The starting design is a 91-residue minibinder directed at a galectin, a carbohydrate-binding protein from amniotes.

Target sequence: MRPEEVDTLGIYGKVHIHSVGFSFSSDLGSTQASTLELTEISFPVLTAVSFQTLPFVARLNSSMGPGRTVVIKGEVNTNAKGFNVDLLSGKSKDIALHLNPRLNVKAFVRNSFLQEAWGEEERNITCFPFSPGMYFEMIIYCDVKEFKVAINGVHSLEYKHRFLELTSIDTLEVDGDIHLLEVRSW

Starting sequence: SEEDEIQEDSFASQMEFLVNHLKREVNASKNRKEFLEVVKRYGRILARRAAEELEEVRGNPELAERIRKIIIKEGKRAIQVIKDFLEKASQ

Here is the predicted structure of the unmutated complex.
């Protein structure tokens, strides 16, 4: 459930703000072992809280479909150049949604990687929502015809589905110049 | 120009991402067959992307030279990924 603040586009009415008891962990945990464990076994989507080295690769609890939500909480590094959050099919390796904030050029790049090729980049945005050192909550909502993305409760962009087999989108990947604090999906 | 800078930025990021994924998939390979399939797949992907970009910038010699430098840089990095894995596997 959203806070009492009004969502400008209503796209996050199914997102719930969890209690202040959110725990977070930076990249101080195991380094190499954490990465290998997530890569070598089933990629469970972590609904917990504590968090580790990048790249982070995890399987979603259920695949994408209308109504599904992924929340990524992190802090942008003070000297960050960029980071990426990807929703992909582990089987086909198709990347349905590649979200790539680039802080050095203040561009929120979106694209897909389908059948071994990049599509057309989308860069249009009214306001670049990231700053170095910033805490952020990124909400990715899967709607019928598009993904909707909000940063810190404020709508940022839509991305029309290019990869239509939504049930094949079962993997989340996060990498780049951030401290990843928490990943949730439902 | 600004358009050239955007095009160079897009290409550099796309190539860097692909080589990063090559590294992850090479390191996740469980046997020789998987390793060879990963290397062949990314070799094709990288070569195709590079050729497409060089064709796209053909009419802009200064941008084409900057694009060639990115291709060489990322190509060397891809080769080093493969060498590092093979050296590790031989131990």

All structures here are computed, as is every judgment that a substitution strengthens, weakens or maintains binding.

Binder helix 1 lies across the target's strands and loops. At its centre, Phe17 packs against target Asp86, Ile95, His98 and Trp118, while Gln14 meets target Trp118 and Leu18 meets target Phe113. Binder Asp9, Ser10 and Ser13 make polar contacts among target Arg102, Glu121 and Arg123. Farther along, binder His21 and Arg24 engage target Glu173, and helix 2 reaches target Phe113 and Glu116. Each round alters the best design so far, called the parent, and all substitutions are in the binder.

## Round 1

Gln14Leu, Phe17Tyr and Arg44Met together are far inferior by the score. In the parent, Gln14 and Phe17 both rest on target Trp118, and Arg44 forms a salt bridge with target Glu116. The variant cannot be placed reliably, so its contacts and the role of each substitution are unknown.

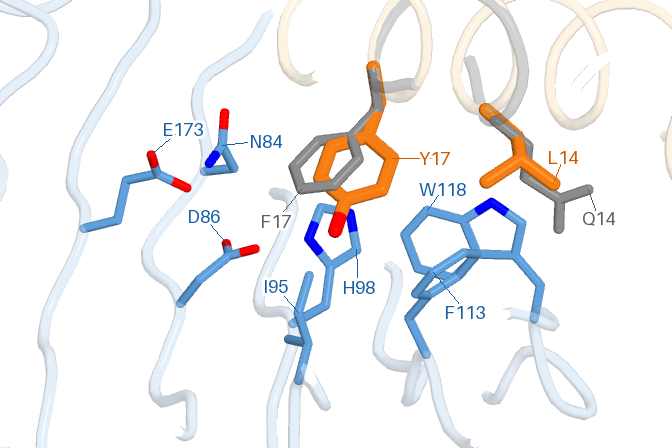
Phe17Tyr and Gln14Leu overlaid on the parent's pose near target Ile95, His98 and Trp118, with old side chains gray, new ones orange and target residues blue. The close-ups each come from a single predicted structure, whose polar contacts are dashed; only those that persist from model to model count as bonds in the text.

## Round 2

Asp9Glu, His21Arg and Lys30Arg give a superior design, which becomes the parent. The longer Glu9 keeps the salt bridges to target Arg102 and Arg123 and adds packing on Arg102 and Val105. Arg21 replaces a hydrogen bond to target Glu173 with a salt bridge and packs on target Ile95. Loop position 30 makes no stable contact either way. Both helix 1 changes plausibly help through longer reach, although neither is isolated.

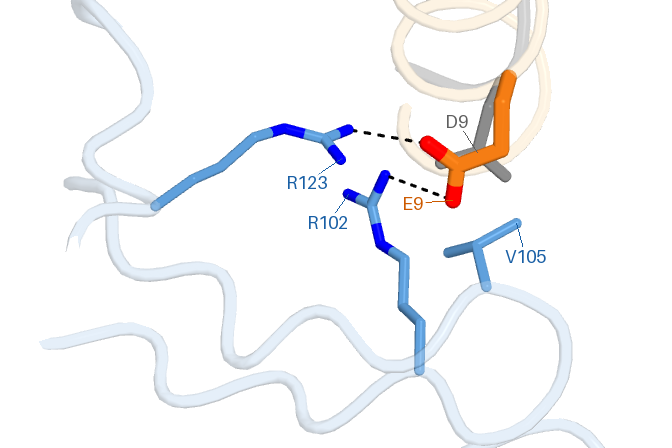
Asp9Glu beside target Arg102, Val105 and Arg123.

## Round 3

Glu9Ala is inferior by the score. Alanine only grazes target Arg102, giving up both salt bridges and the Val105 packing. This basic patch appears to need a longer, acidic partner.

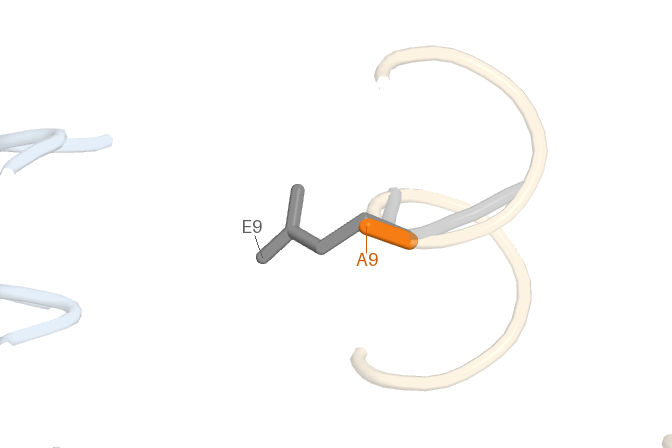
Glu9Ala, with the parent overlaid on the new pose.

## Round 4

With Arg21Ala, the design is far inferior. The salt bridge to target Glu173 and the packing on target Ile95 disappear, and binder Phe17 loses target Asn84 as the pose shifts. Arginine's charge and long stem probably help anchor this stretch of helix 1.

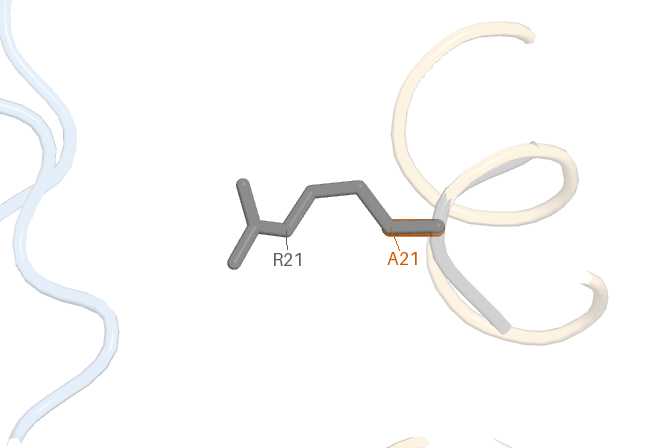
Arg21Ala, with the parent overlaid on the new pose.

## Round 5

Gln14Asp proves inferior to the parent. Aspartate still packs on target Trp118 but brings a negative charge close to target Glu121, making repulsion a likely cause.

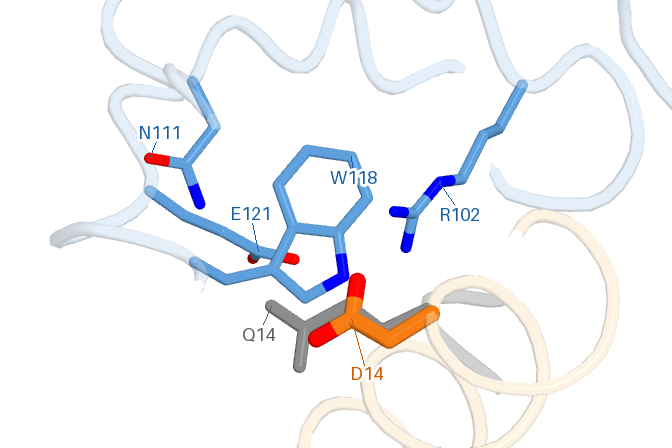
Gln14Asp near target Trp118 and Glu121.

## Round 6

By the score, Gln14Phe is far inferior. The ring retains target Trp118 and adds contacts with target Asn111 and Glu121 in a shifted pose. More contact is not necessarily useful: a bulky nonpolar group may fit poorly among these polar side chains.

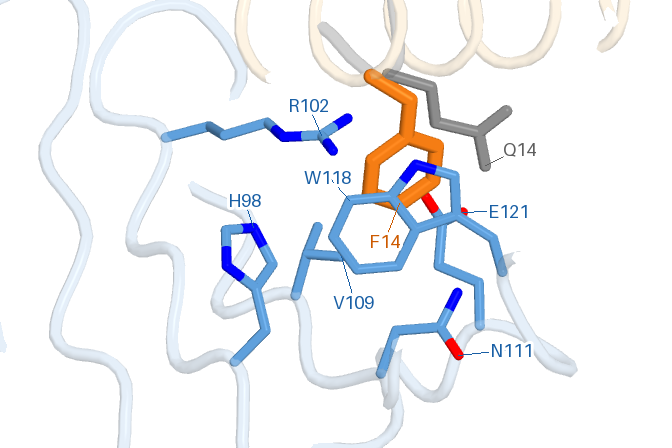
Gln14Phe near target Asn111, Trp118 and Glu121, with the parent overlaid on the new pose.

## Round 7

Combining Ile6Asn, Leu18Ile and Arg41Lys gives a far inferior design. Positions 6 and 41 are marginal contacts before and after. Leu18 packs on target Phe113, whereas Ile18 only brushes Phe113 and Trp118. Binder Ile45 also loses target Phe113, and binder Phe17 loses target Asn84 and Asp86. Isoleucine, which branches nearer the backbone, may loosen the central packing, but it is not tested alone.

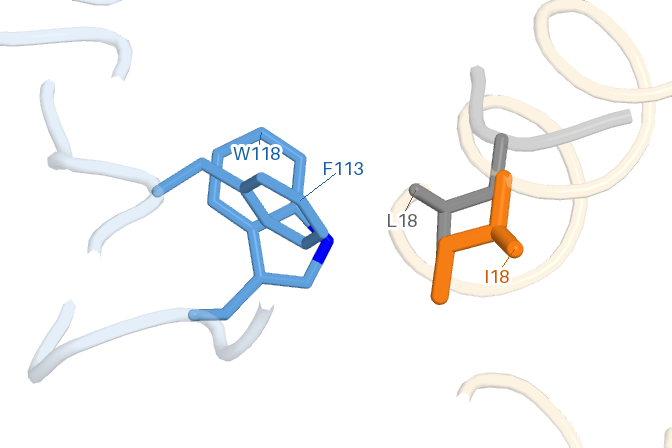
Leu18Ile beside target Phe113 and Trp118.

## Round 8

The charge reversal Glu9Lys is inferior. Lysine keeps the packing on target Val105 but cannot pair with target Arg102 or Arg123. As with alanine, the lost salt bridges are the likely cost.

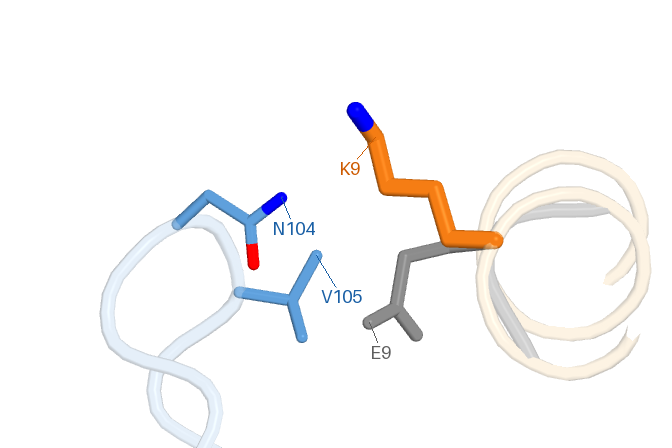
Glu9Lys near target Asn104 and Val105, with the parent overlaid on the new pose.

## Round 9

Phe17Trp, Leu18Ile and Arg21Gln yield a far inferior variant. Trp17 hydrogen-bonds to target Asp86 and reaches target Phe113, but loses Asn84. Ile18 leaves target Phe113, and Gln21 retains only a faint contact with target Glu173. Losing that salt bridge fits the Arg21Ala result, though all three changes may contribute.

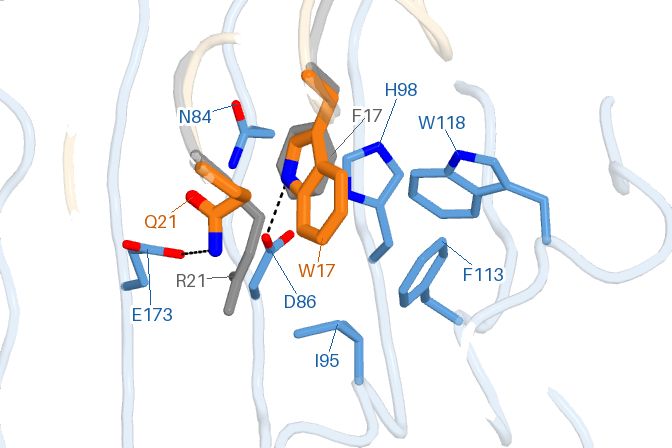
Phe17Trp and Arg21Gln among target Asp86, Ile95, Phe113, Trp118 and Glu173.

## Round 10

Arg24Ile is superior by the score and is carried forward into the new parent. Isoleucine keeps the packing on target Pro55, gives up a salt bridge to target Glu173, and the binder adopts a different pose. A compact hydrophobic group may suit the proline better, while Arg21 still supplies a partner for Glu173. The changed pose makes this explanation tentative.

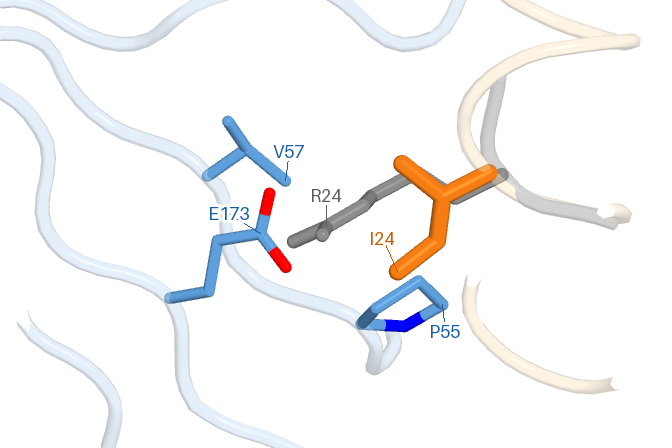
Arg24Ile near target Pro55, Val57 and Glu173, with the preceding parent overlaid on the new pose.

## Round 11

Glu9Gln, Arg44Asn and Ile82Trp are jointly inferior. Gln9 preserves its packing but offers target Arg102 and Arg123 hydrogen bonds in place of salt bridges. Asn44 loses target Glu116, and position 82 in helix 3 has no stable target contact either way. Removing charge pairs at two sites plausibly weakens predicted binding.

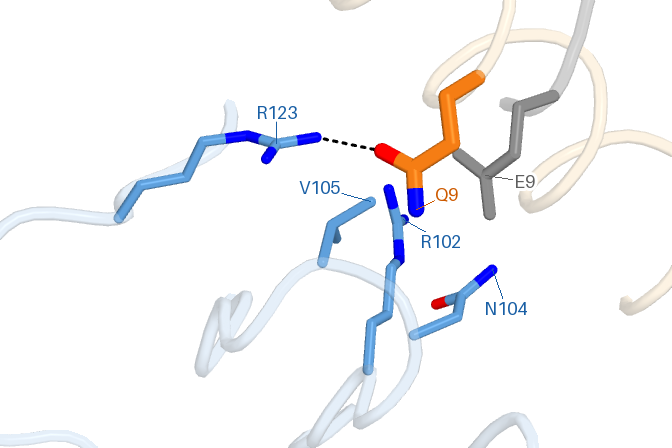
Glu9Gln near target Arg102, Val105 and Arg123.

## Round 12

The set Leu18Ile, Arg41Ile and Leu46Pro is far inferior, and no reliable pose emerges. In the parent, Leu18 packs on target Phe113 and Arg41 on target Glu116, while Leu46 only skims target Leu9. Proline could disrupt helix 2, but its effect cannot be separated from the others.

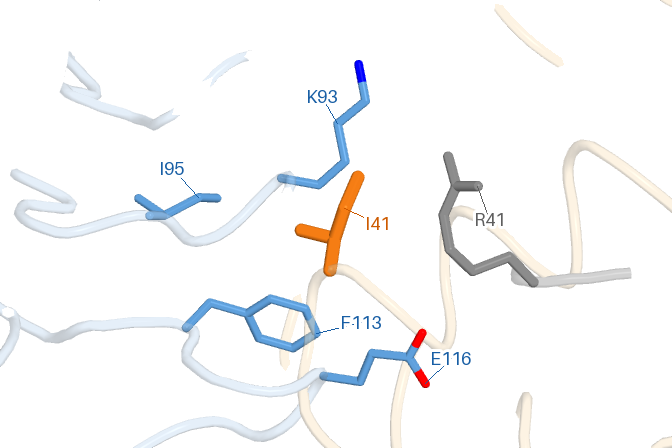
Arg41Ile near target Phe113 and Glu116, with the variant overlaid on the parent's pose.

## Round 13

Ile71Leu is comparable to the parent by the score and is not retained. Neither side chain at this helix 3 position holds a target contact, consistent with a neutral exchange.

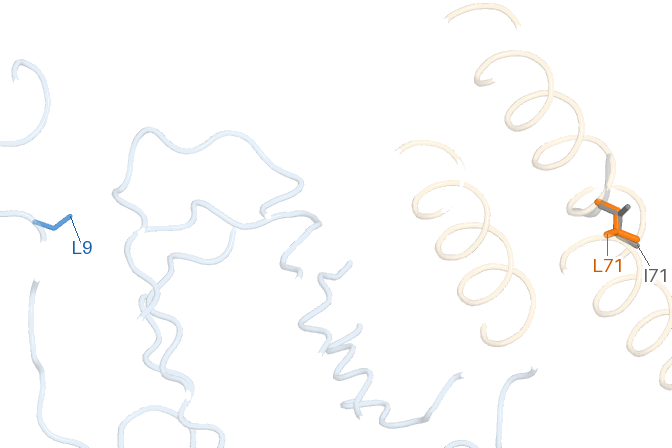
Ile71Leu, with target Leu9 drawn.

## Round 14

Glu55Lys leaves the score essentially unchanged, and the parent stands. This helix 2 position makes no lasting target contact with either charge, which probably explains the tolerance.

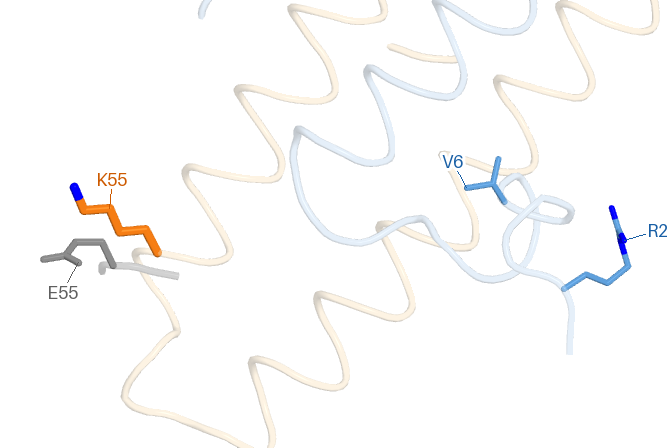
Glu55Lys, with target Arg2 and Val6 drawn.

## Round 15

Glu25Lys comes out inferior. Glu25 packs on target Lys93, whereas Lys25 leaves it and only grazes target Glu173. No salt bridge is lost, but a positive charge may be unwelcome near Lys93. Contacts gained elsewhere, including binder Gln14 to target Glu121, evidently do not compensate.

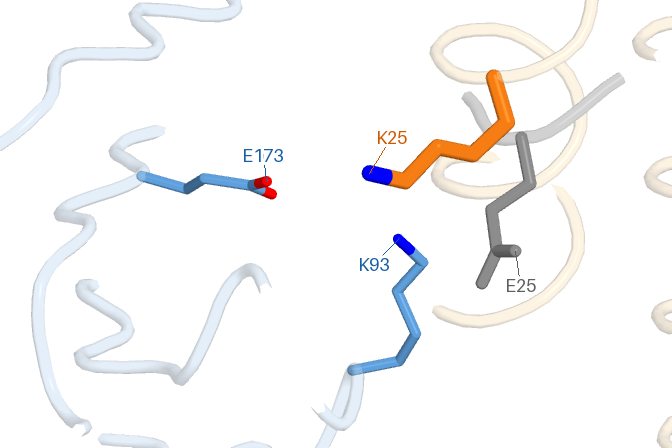
Glu25Lys near target Lys93 and Glu173.

## Round 16

A variant with Phe17Trp, Arg32Gln and Glu55Leu is far inferior by the score. Trp17 again hydrogen-bonds to target Asp86 and exchanges target Asn84 for Phe113, while binder Arg41 loses target Glu116. Positions 32 and 55 have little or no target contact. The larger ring is therefore the leading suspect, although effects on the binder's own fold remain possible.

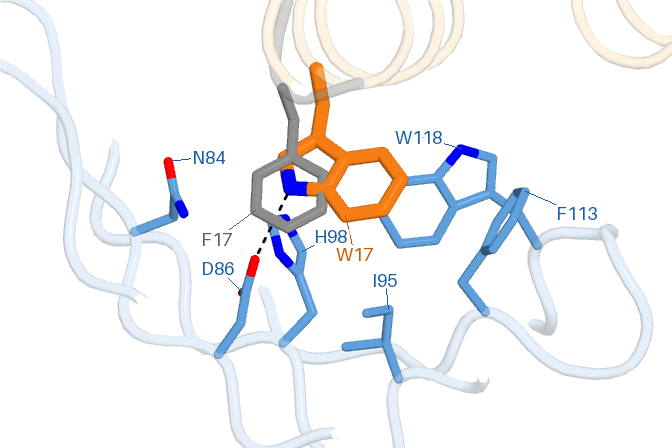
Phe17Trp among target Asp86, Ile95, His98, Phe113 and Trp118.

## Round 17

Phe17Tyr, Asn20Arg and Arg32Met produce an inferior design. Tyr17 keeps the phenylalanine's packing and adds a hydrogen bond to target Asp86. Arg20 turns a slight contact with target Asp175 into a salt bridge and hydrogen-bonds to target Asn84, while Met32 loses only a glancing contact with target Phe24. These mostly favorable-looking contacts do not explain the result.

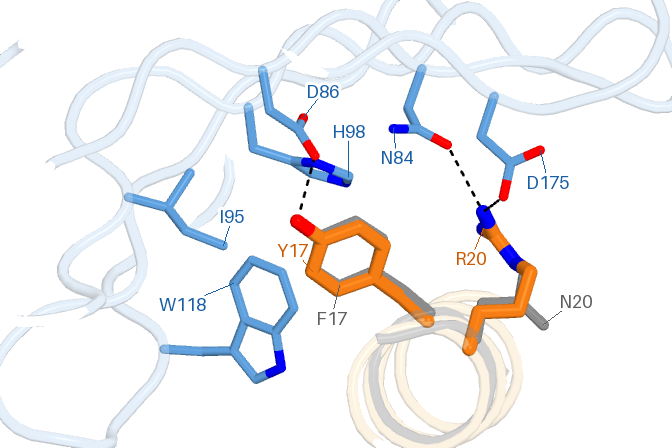
Phe17Tyr and Asn20Arg near target Asn84, Asp86 and Asp175.

## Round 18

Ile82Val is on a par with the parent and is not kept. Neither residue has a stable target contact. A small pose change lets binder Gln14 hydrogen-bond to target Glu121, without evident benefit.

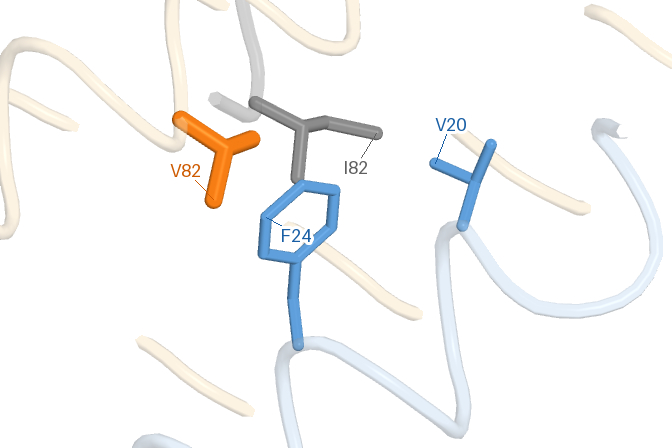
Ile82Val, with target Val20 and Phe24 drawn.

## The final design

The best design comes from round 10 and carries Asp9Glu, His21Arg, Arg24Ile and Lys30Arg. It is far superior to the start by the score, and its interface is predicted with confidence.

Final sequence: SEEDEIQEESFASQMEFLVNRLKIEVNASRNRKEFLEVVKRYGRILARRAAEELEEVRGNPELAERIRKIIIKEGKRAIQVIKDFLEKASQ

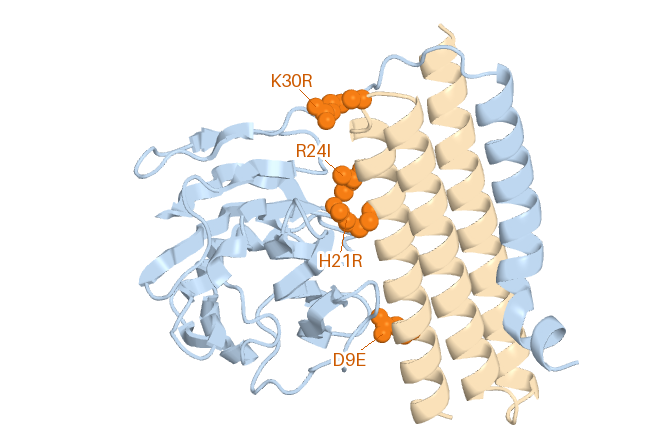
The final complex, with the target pale blue, the binder pale orange and side chains that differ from the start as orange spheres.

## What the target wants

The predictions favor a helix with a hydrophobic centre and matched charges on either side. Binder position 9 needs an acid, best represented by glutamate, facing target Arg102 and Arg123. Position 21 needs a long basic side chain such as arginine for target Glu173. Between them, Phe17 sits among target Ile95, His98 and Trp118, Leu18 covers target Phe113, and neutral, polar Gln14 suits the space beside target Trp118 and Glu121.

Isoleucine is favored over arginine at binder position 24 against target Pro55, and glutamate over lysine at 25 beside target Lys93. Binder Ser10 and Ser13 add hydrogen bonds, while Arg41, Arg44, Ile45 and Arg48 surround target Glu116, though none of these is tested singly.

The predictions argue against alanine at binder positions 9 or 21, lysine at 9 or 25, and aspartate or phenylalanine at 14. Larger rings at 17 and isoleucine at 18 appear only in inferior combinations, so the case against them is less direct. Throughout, the fit and charge of a side chain appear to matter more than how many contacts it adds.